Researcher: How does a binder cover exposed greasy side chains while satisfying the charged and polar groups among them? That is the problem at this mostly helical site on a putative N-(deoxy)ribosyltransferase-like protein from Pseudomonadota.

The target sequence is: MKRIYVAGPMSGLPELNYPAFNAKTAELRAAGHHVENPAENDPPKCESWLGYMRLSVAQIATCDAIYLLPGWSKSKGACIEHQLAVGLGLEVITAQIQEYEASHG

The starting minibinder, 92 residues long, is: SPNEARLARLQKKLARLWGKAQPYFDRLMAIHAEVKEVVAAGGEGAEERAAELEKEFKETADKFHEVEQPVIKTDDKITKTEFKIAAERAAQ

This is the structural model for those sequences.
Amino acid sequence: MKRIYVAGPMSGLPELNYPAFNAKTAELRAAGHHVENPAENDPPKCESWLGYMRLSVAQIATCDAIYLLPGWSKSKGACIEHQLAVGLGLEVITAQIQEYEASHG
Amino acid sequence: SPNEARLARLQKKLARLWGKAQPYFDRLMAIHAEVKEVVAAGGEGAEERAAELEKEFKETADKFHEVEQPVIKTDDKITKTEFKIAAERAAQ
């Protein structure tokens, strides 16, 4: 069992891309993992962009891994979360890595 | 092998590109930490200082995003090259 934070693009996408966040979360939970899913968060008291980022930082600090949804590299927030996860030593999981491991595993 | 030579070149490029991006990331983390301290301490001027830091955070995040894009692209190429090397070794 791992504690996994899901990161990816939200703004500018239909439904803030929540369906993608929620679908991956359901998959990971069915596999027995604990998932921190930002699409499930209540808004922070400070609803500024930094307010949301501070919430994300706190959640990531409790995790063992970060899952990067497709398109994450075009999201400023997801890119910052990715580098924070790297700096904290979290396992980095992408759809590309999952696909490779499934094909060779 | 050609893929191992390519991997070495990409790793050197990644290190150089990250050297340009890292100061912006470090500043983002420093601003985050200072905002946390300012909000916790409160007092006179805390709201004004927090607003200044939030503005700098946004501006710094914009710059980081710009300079980080070639880092991300290079890392993607590294990952693909590593997969090719693994496939070559499995075929031996």
């Amino acid at each position: 069992m791992k504690r996994i934070y899901v990161a990816g693009p939200m703004s500018g996408l239909p439904e803030l891309n929540y369906p993608a966040f929620n679908a991956k979360t359901a998959e990971l939970r069915a596999a027995g993992h604990h998932v921190e899913n930002p699409a499930e968060n209540d808004p922070p008291k400070c609803e500024s962009w930094l307010g949301y980022m501070r919430l994300s930082v706190a959640q990531i600090a409790t995790c063992d891994a970060i899952y990067l949804l497709p398109g994450w590299s075009k999201s400023k927030g997801a890119c910052i979360e990715h580098q924070l996860a790297v700096g904290l030593g979290l396992e980095v999981i992408t759809a590309q890595i999952q696909e490779y491991e499934a094909s060779h595993g | 092998s050609p893929n191992e030579a390519r991997l070495a070149r990409l790793q050197k490029k990644l290190a150089r590109l990250w050297g340009k991006a890292q100061p912006y990331f470090d500043r983002l983390m420093a601003i985050h930490a200072e905002v946390k301290e300012v909000v916790a301490a409160g007092g006179e001027g805390a709201e004004e200082r927090a607003a200044e830091l939030e503005k700098e955070f946004k501006e710094t995040a914009d710059k980081f995003h710009e300079v980080e894009q070639p880092v991300i692209k290079t890392d993607d190429k590294i990952t693909k090259t590593e997969f090719k090397i693994a496939a070559e070794r499995a075929a031996q």

Modeller: The binder meets that surface with two helices. All structures and binding outcomes here are computational estimates, and none has been measured.

Researcher: Is the candidate with binder mutation H32V predicted to bind more tightly than the start?

Modeller: Yes, far more tightly, and it becomes the working design. On the first helix, histidine rests against target R54 and V57, whereas valine only grazes them, L50 and M53. Since contact gets lighter, I infer that a bulky, polar ring fits poorly beside this largely hydrophobic patch.

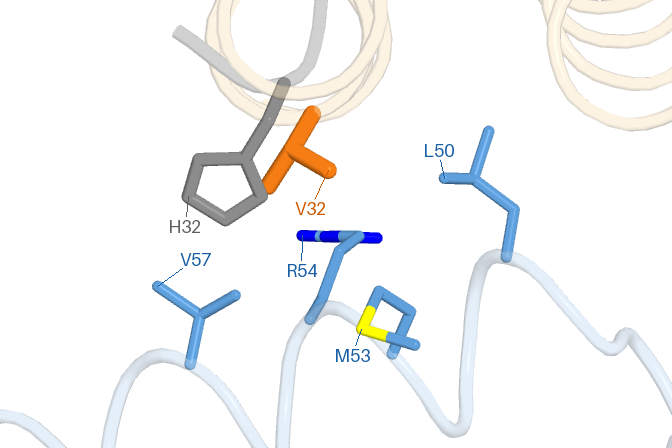
H32V beside target L50, M53, R54 and V57, with the old side chain gray, the new one orange and target residues blue. Each close-up shows one of several predicted models, with close polar atoms joined by dashes; only those that persist from model to model count as bonds in the text.

Researcher: Would E54Y, on the second helix, hurt the binder's grip?

Modeller: Yes, predicted binding is far weaker. Binder E54 hydrogen-bonds to target S48 and lies against L50. The tyrosine candidate has no reliable pose, so its contacts are unknown.

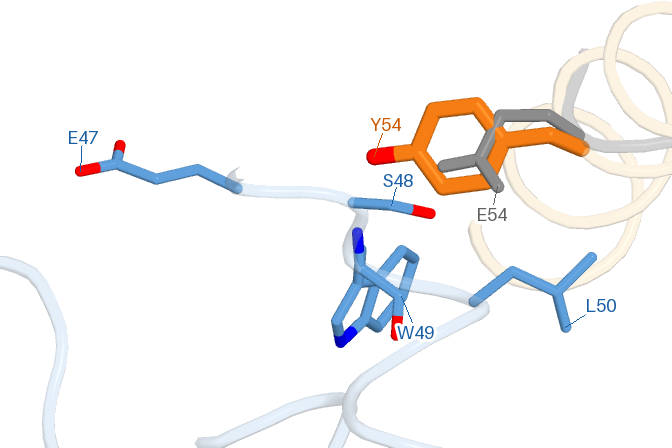
E54Y laid onto the earlier design's pose, near target E47, S48, W49 and L50.

Researcher: What's the effect of E54M?

Modeller: Negative, and strongly so in the prediction. Again the binder cannot be placed with confidence. Methionine is long and flexible like glutamate but lacks its carboxylate, which suggests that the bond to target S48 matters.

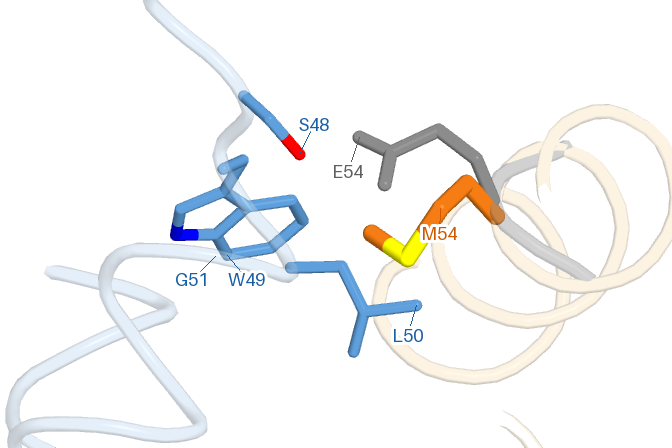
E54M overlaid on the earlier design's pose, with target S48, W49, L50 and G51.

Researcher: True or false: K36M strengthens binding.

Modeller: False; modelled binding is essentially unchanged. On the first helix, lysine skims target R54, while methionine settles against it, and binder F83 gains contact with target Q96. Removing a positive charge beside arginine sounds helpful, but brings no evident benefit, so K36 stays.

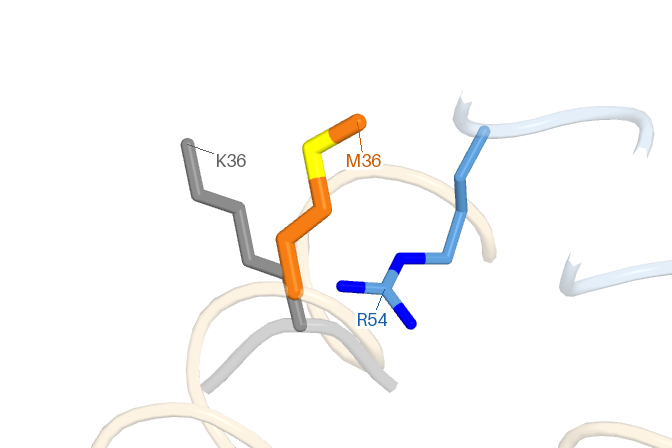
K36M next to target R54.

Researcher: Does W18N/K58Q bind more tightly than the working design?

Modeller: Yes, it is predicted to, and both mutations carry forward. On the first helix, tryptophan leans on target Q83, which asparagine hardly reaches. On the second, glutamine lies against target W49 just as lysine does. Binder I31 also gains contact with target L50. Shedding bulk or positive charge might help, but neither mutation can be credited alone.

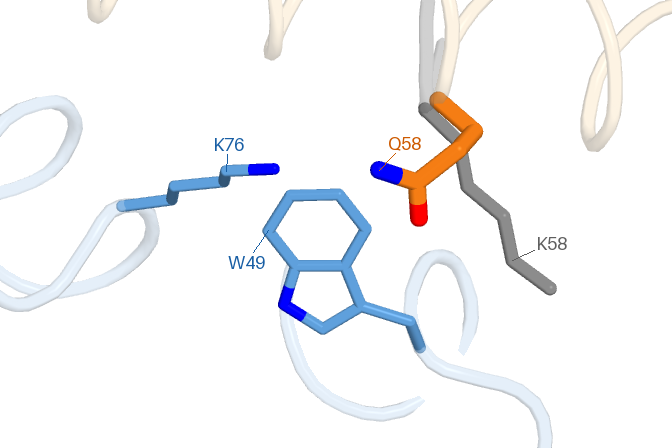
K58Q with target W49 and K76.

Researcher: Would H65F/E68M loosen the binder's hold?

Modeller: No, binding is expected to hold steady. Both sit on the second helix. Phenylalanine keeps histidine's contacts with target K74 and K76 and adds S75 and C79. Methionine rests on target Q83, where glutamate only brushes H82 and Q83, and binder F64 reaches target C79. The extra contact earns no advantage, so the pair is not kept.

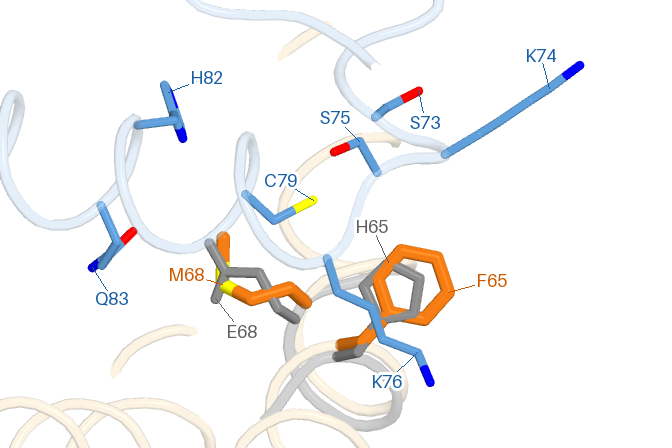
H65F/E68M among target S73, K74, S75, K76, C79, H82 and Q83.

Researcher: What does E54Y do to the current working design?

Modeller: Negative, with a large predicted loss. Here tyrosine has a pose against target S48 and L50, but glutamate's hydrogen bond to S48 is gone, and binder I31 loses target L50. Covering the same residues apparently cannot replace the polar interaction.

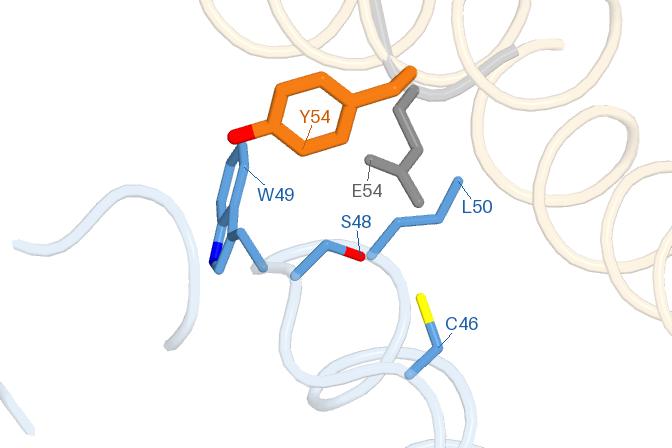
E54Y beside target C46, S48, W49 and L50.

Researcher: True or false: A86S improves binding.

Modeller: False; computed binding is about the same, and alanine stays. Near the end of the second helix, it just brushes target Y100, while serine makes no lasting contact. The position looks peripheral.

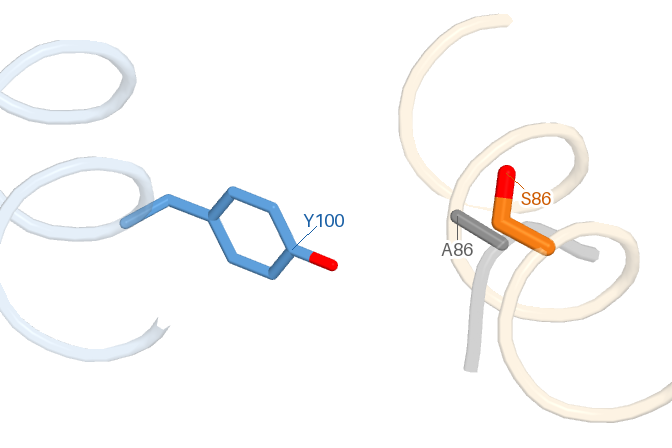
A86S near target Y100.

Researcher: Does E68M alone give tighter binding?

Modeller: No, the prediction is essentially unchanged. Methionine turns glutamate's faint touch on target H82 and Q83 into packing against Q83. Binder F64 and H65 gain target C79, and H65 bonds to the backbone of target S73, while binder I31 loses target L50. These shifts may offset each other, and the mutation is set aside.

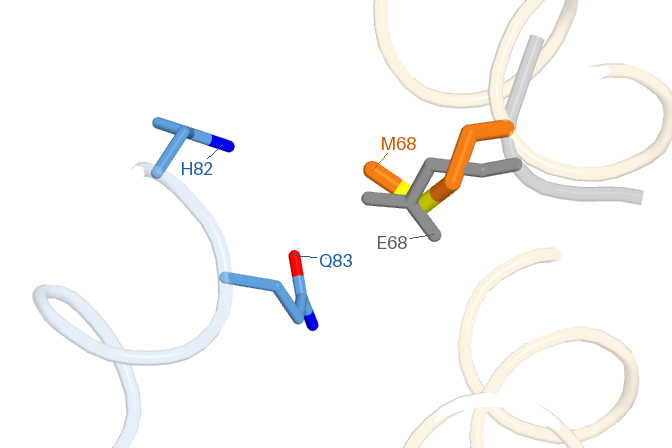
E68M with target H82 and Q83.

Researcher: Would F57L hurt the grip?

Modeller: Yes, it is predicted to weaken binding greatly. From the second helix, binder F57 spans target W49, L50 and M53. Leucine keeps W49 and L50 but misses M53, and binder I31 slips off target L50. Leucine is also hydrophobic, so this patch probably needs the ring's breadth.

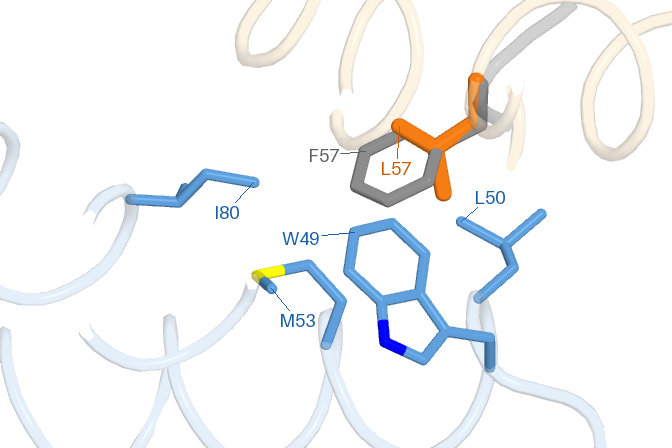
F57L against target W49, L50, M53 and I80.

Researcher: What's the effect of L28G?

Modeller: Negative; modelled binding weakens. Leucine on the first helix meets target I80, and glycine has no side chain to do so, although binder F64 gains target C79. Lost hydrophobic cover is a likely cause, and glycine may also destabilize the helix.

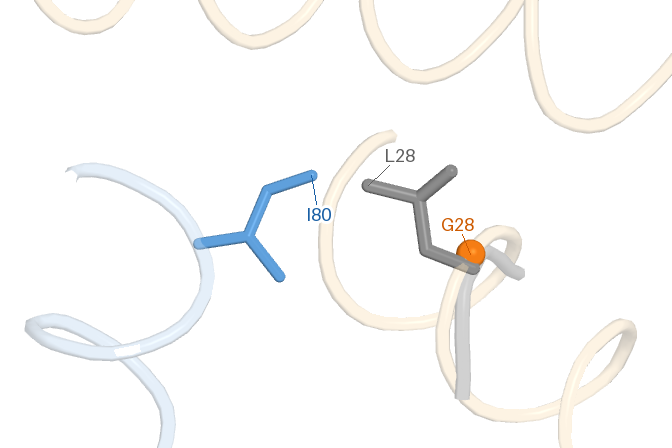
L28G opposite target I80.

Researcher: True or false: L28V/V35A strengthens binding.

Modeller: False; expected binding is about level, so neither is kept. Valine preserves leucine's contact with target I80, consistent with a smaller hydrophobe sufficing there. Farther along the first helix, V35 touches target L50 and R54, while alanine keeps only L50. Binder V39 picks up target R54 and binder F64 picks up target C79, perhaps compensating.

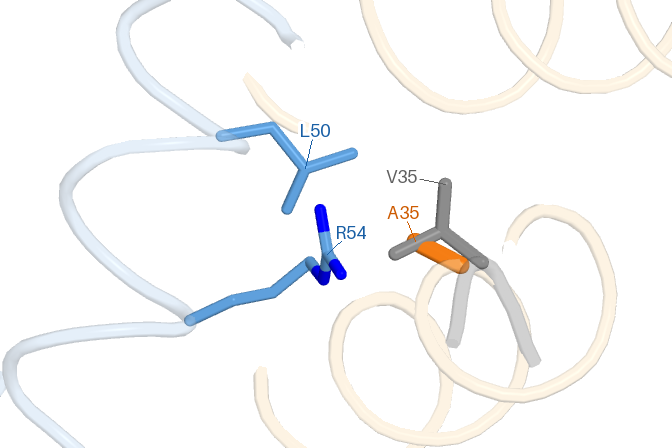
V35A beside target L50 and R54.

Researcher: Does the E54V candidate bind more tightly?

Modeller: No; predicted binding is far weaker, with no trustworthy pose. Valine cannot reproduce glutamate's hydrogen bond to target S48. Aromatic, flexible and branched replacements all fare badly, so the missing carboxylate is the simplest shared explanation.

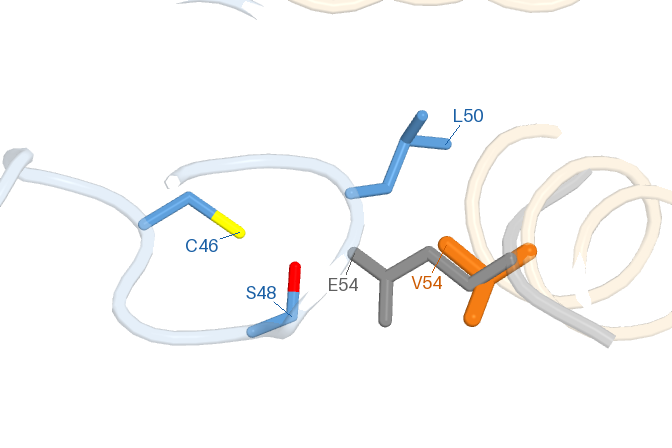
E54V placed on the earlier design's pose, near target C46, S48 and L50.

Researcher: Would E68Y hurt the binder's hold?

Modeller: No, it is predicted to improve it, and it joins the working design. Where glutamate hardly reaches target H82 and Q83, tyrosine lies against C79, H82 and Q83 and hydrogen-bonds to H82 and Q83, including the latter's backbone. Binder Q22 also bonds to target Q83, while binder K36 and F64 gain target R54 and C79 respectively. Since methionine adds packing here without benefit, I infer that the ring and its hydroxyl make the difference.

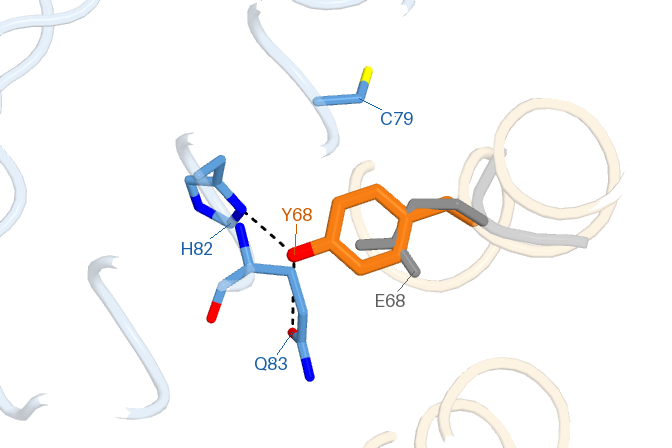
E68Y with target C79, H82 and Q83.

Researcher: With Y68 in place, what's the effect of H65F?

Modeller: Neutral, by prediction. Phenylalanine again extends histidine's contacts from target K74 and K76 to S75 and C79. This fairly polar stretch may offer little reward for a greasier ring, and H65 remains.

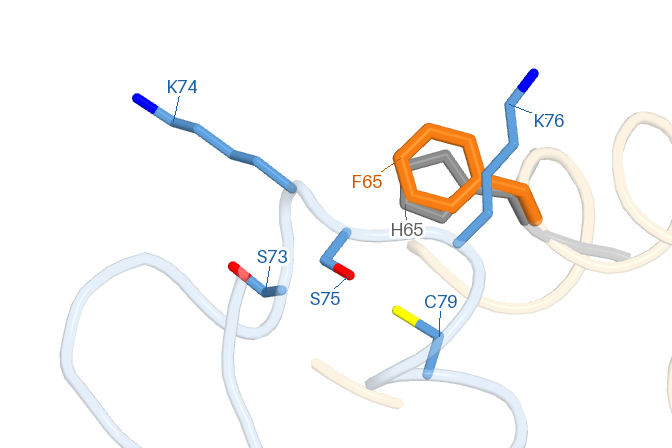
H65F alongside target S73, K74, S75, K76 and C79.

Researcher: True or false: Q58M/D75E tightens binding.

Modeller: False; computed binding is much the same. Methionine rests on target W49 as glutamine does. Farther along the second helix, the longer glutamate hydrogen-bonds to target H82, which aspartate only skims. Binder I31 and K36 lose target L50 and R54, possibly cancelling any gain, and the working design stands.

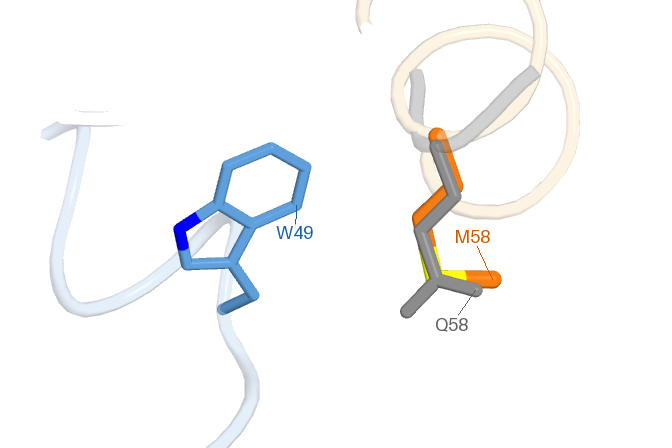
Q58M beside target W49.

Researcher: Does F25Q bind more tightly than the working design?

Modeller: No, modelled binding is essentially unchanged, so F25 stays. On the first helix, the ring covers target Q83 and L84. Glutamine still touches Q83 and hydrogen-bonds to it and to the backbone of target I80, while binder M29 takes up L84. Binder Y68 loses a bond to target Q83, and binder F83 loses target I97. It looks like an even trade.

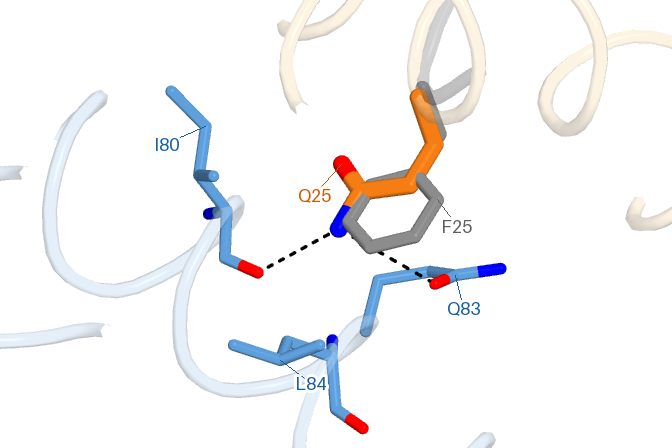
F25Q with target I80, Q83 and L84.

Researcher: Would F83Y weaken the grip?

Modeller: No, binding is expected to hold steady, and the mutation is not adopted. Late in the second helix, phenylalanine contacts target I97 and Y100, while tyrosine retains only Y100. The I97 contact seems dispensable.

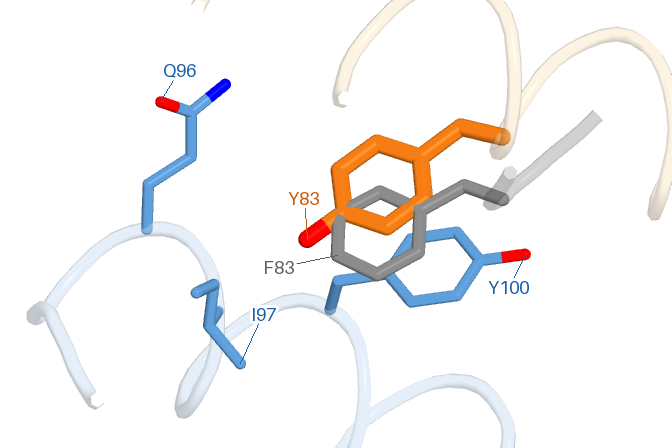
F83Y near target Q96, I97 and Y100.

Researcher: What's the effect of M29S/T79S?

Modeller: Negative; predicted binding falls. Binder M29, on the first helix, grazes target I80 and L84, and T79, on the second, grazes target I97. Neither serine keeps a steady contact. Binder I31 also loses target L50, and binder V32 and K36 lose target R54. The first helix may shift, but such light direct contacts explain little, and the mutations cannot be judged separately.

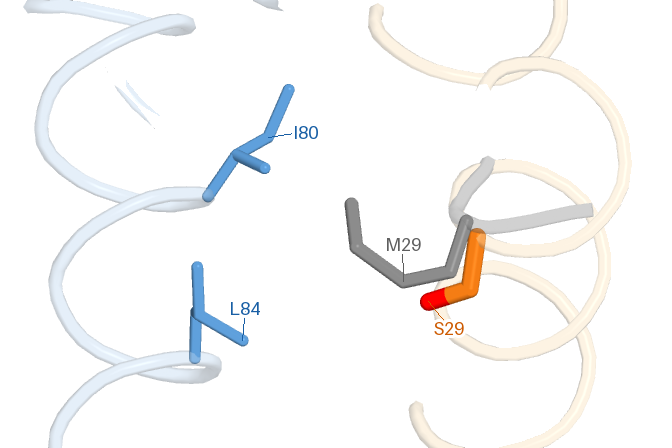
M29S opposite target I80 and L84.

Researcher: Which design ranks highest overall?

Modeller: The one carrying W18N/H32V/K58Q/E68Y. It has a confidently modelled interface and is predicted to bind far better than the start.

Its sequence is: SPNEARLARLQKKLARLNGKAQPYFDRLMAIVAEVKEVVAAGGEGAEERAAELEKEFQETADKFHEVYQPVIKTDDKITKTEFKIAAERAAQ

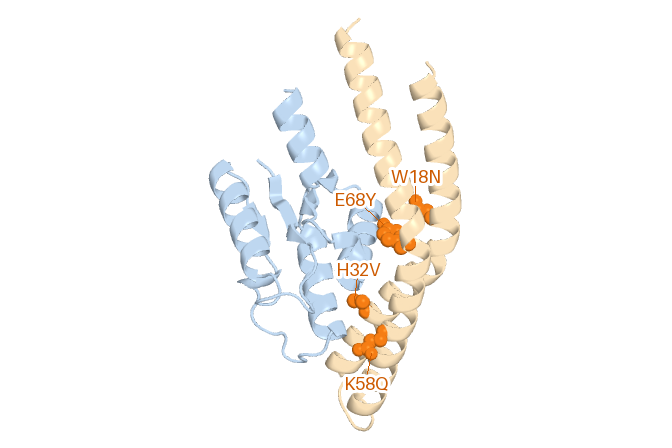
The whole final complex, with the target pale blue, the binder pale orange and side chains that differ from the start as orange spheres.

Researcher: So what does this target want from a binder?

Modeller: The predictions favor glutamate at binder position 54, bonding to target S48 and the L50 backbone, and phenylalanine at 57, spread over target W49, L50, M53 and I80. They favor compact valine over histidine at 32, a hydrophobic side chain at 28 to meet target I80, and tyrosine at 68 to combine packing with hydrogen bonds around target H82 and Q83. Binder N18 and Q58 are supported only as a pair. Binder D62 forms a salt bridge with target K76, though no candidate tests its worth.

They disfavor trading the binder's E54 for hydrophobic or aromatic side chains, shrinking F57 to leucine, placing glycine at 28, and putting serines at 29 and 79 together. Binder positions 25, 36, 65, 83 and 86 tolerate the replacements tried, and simply adding contact is no assurance of tighter predicted binding.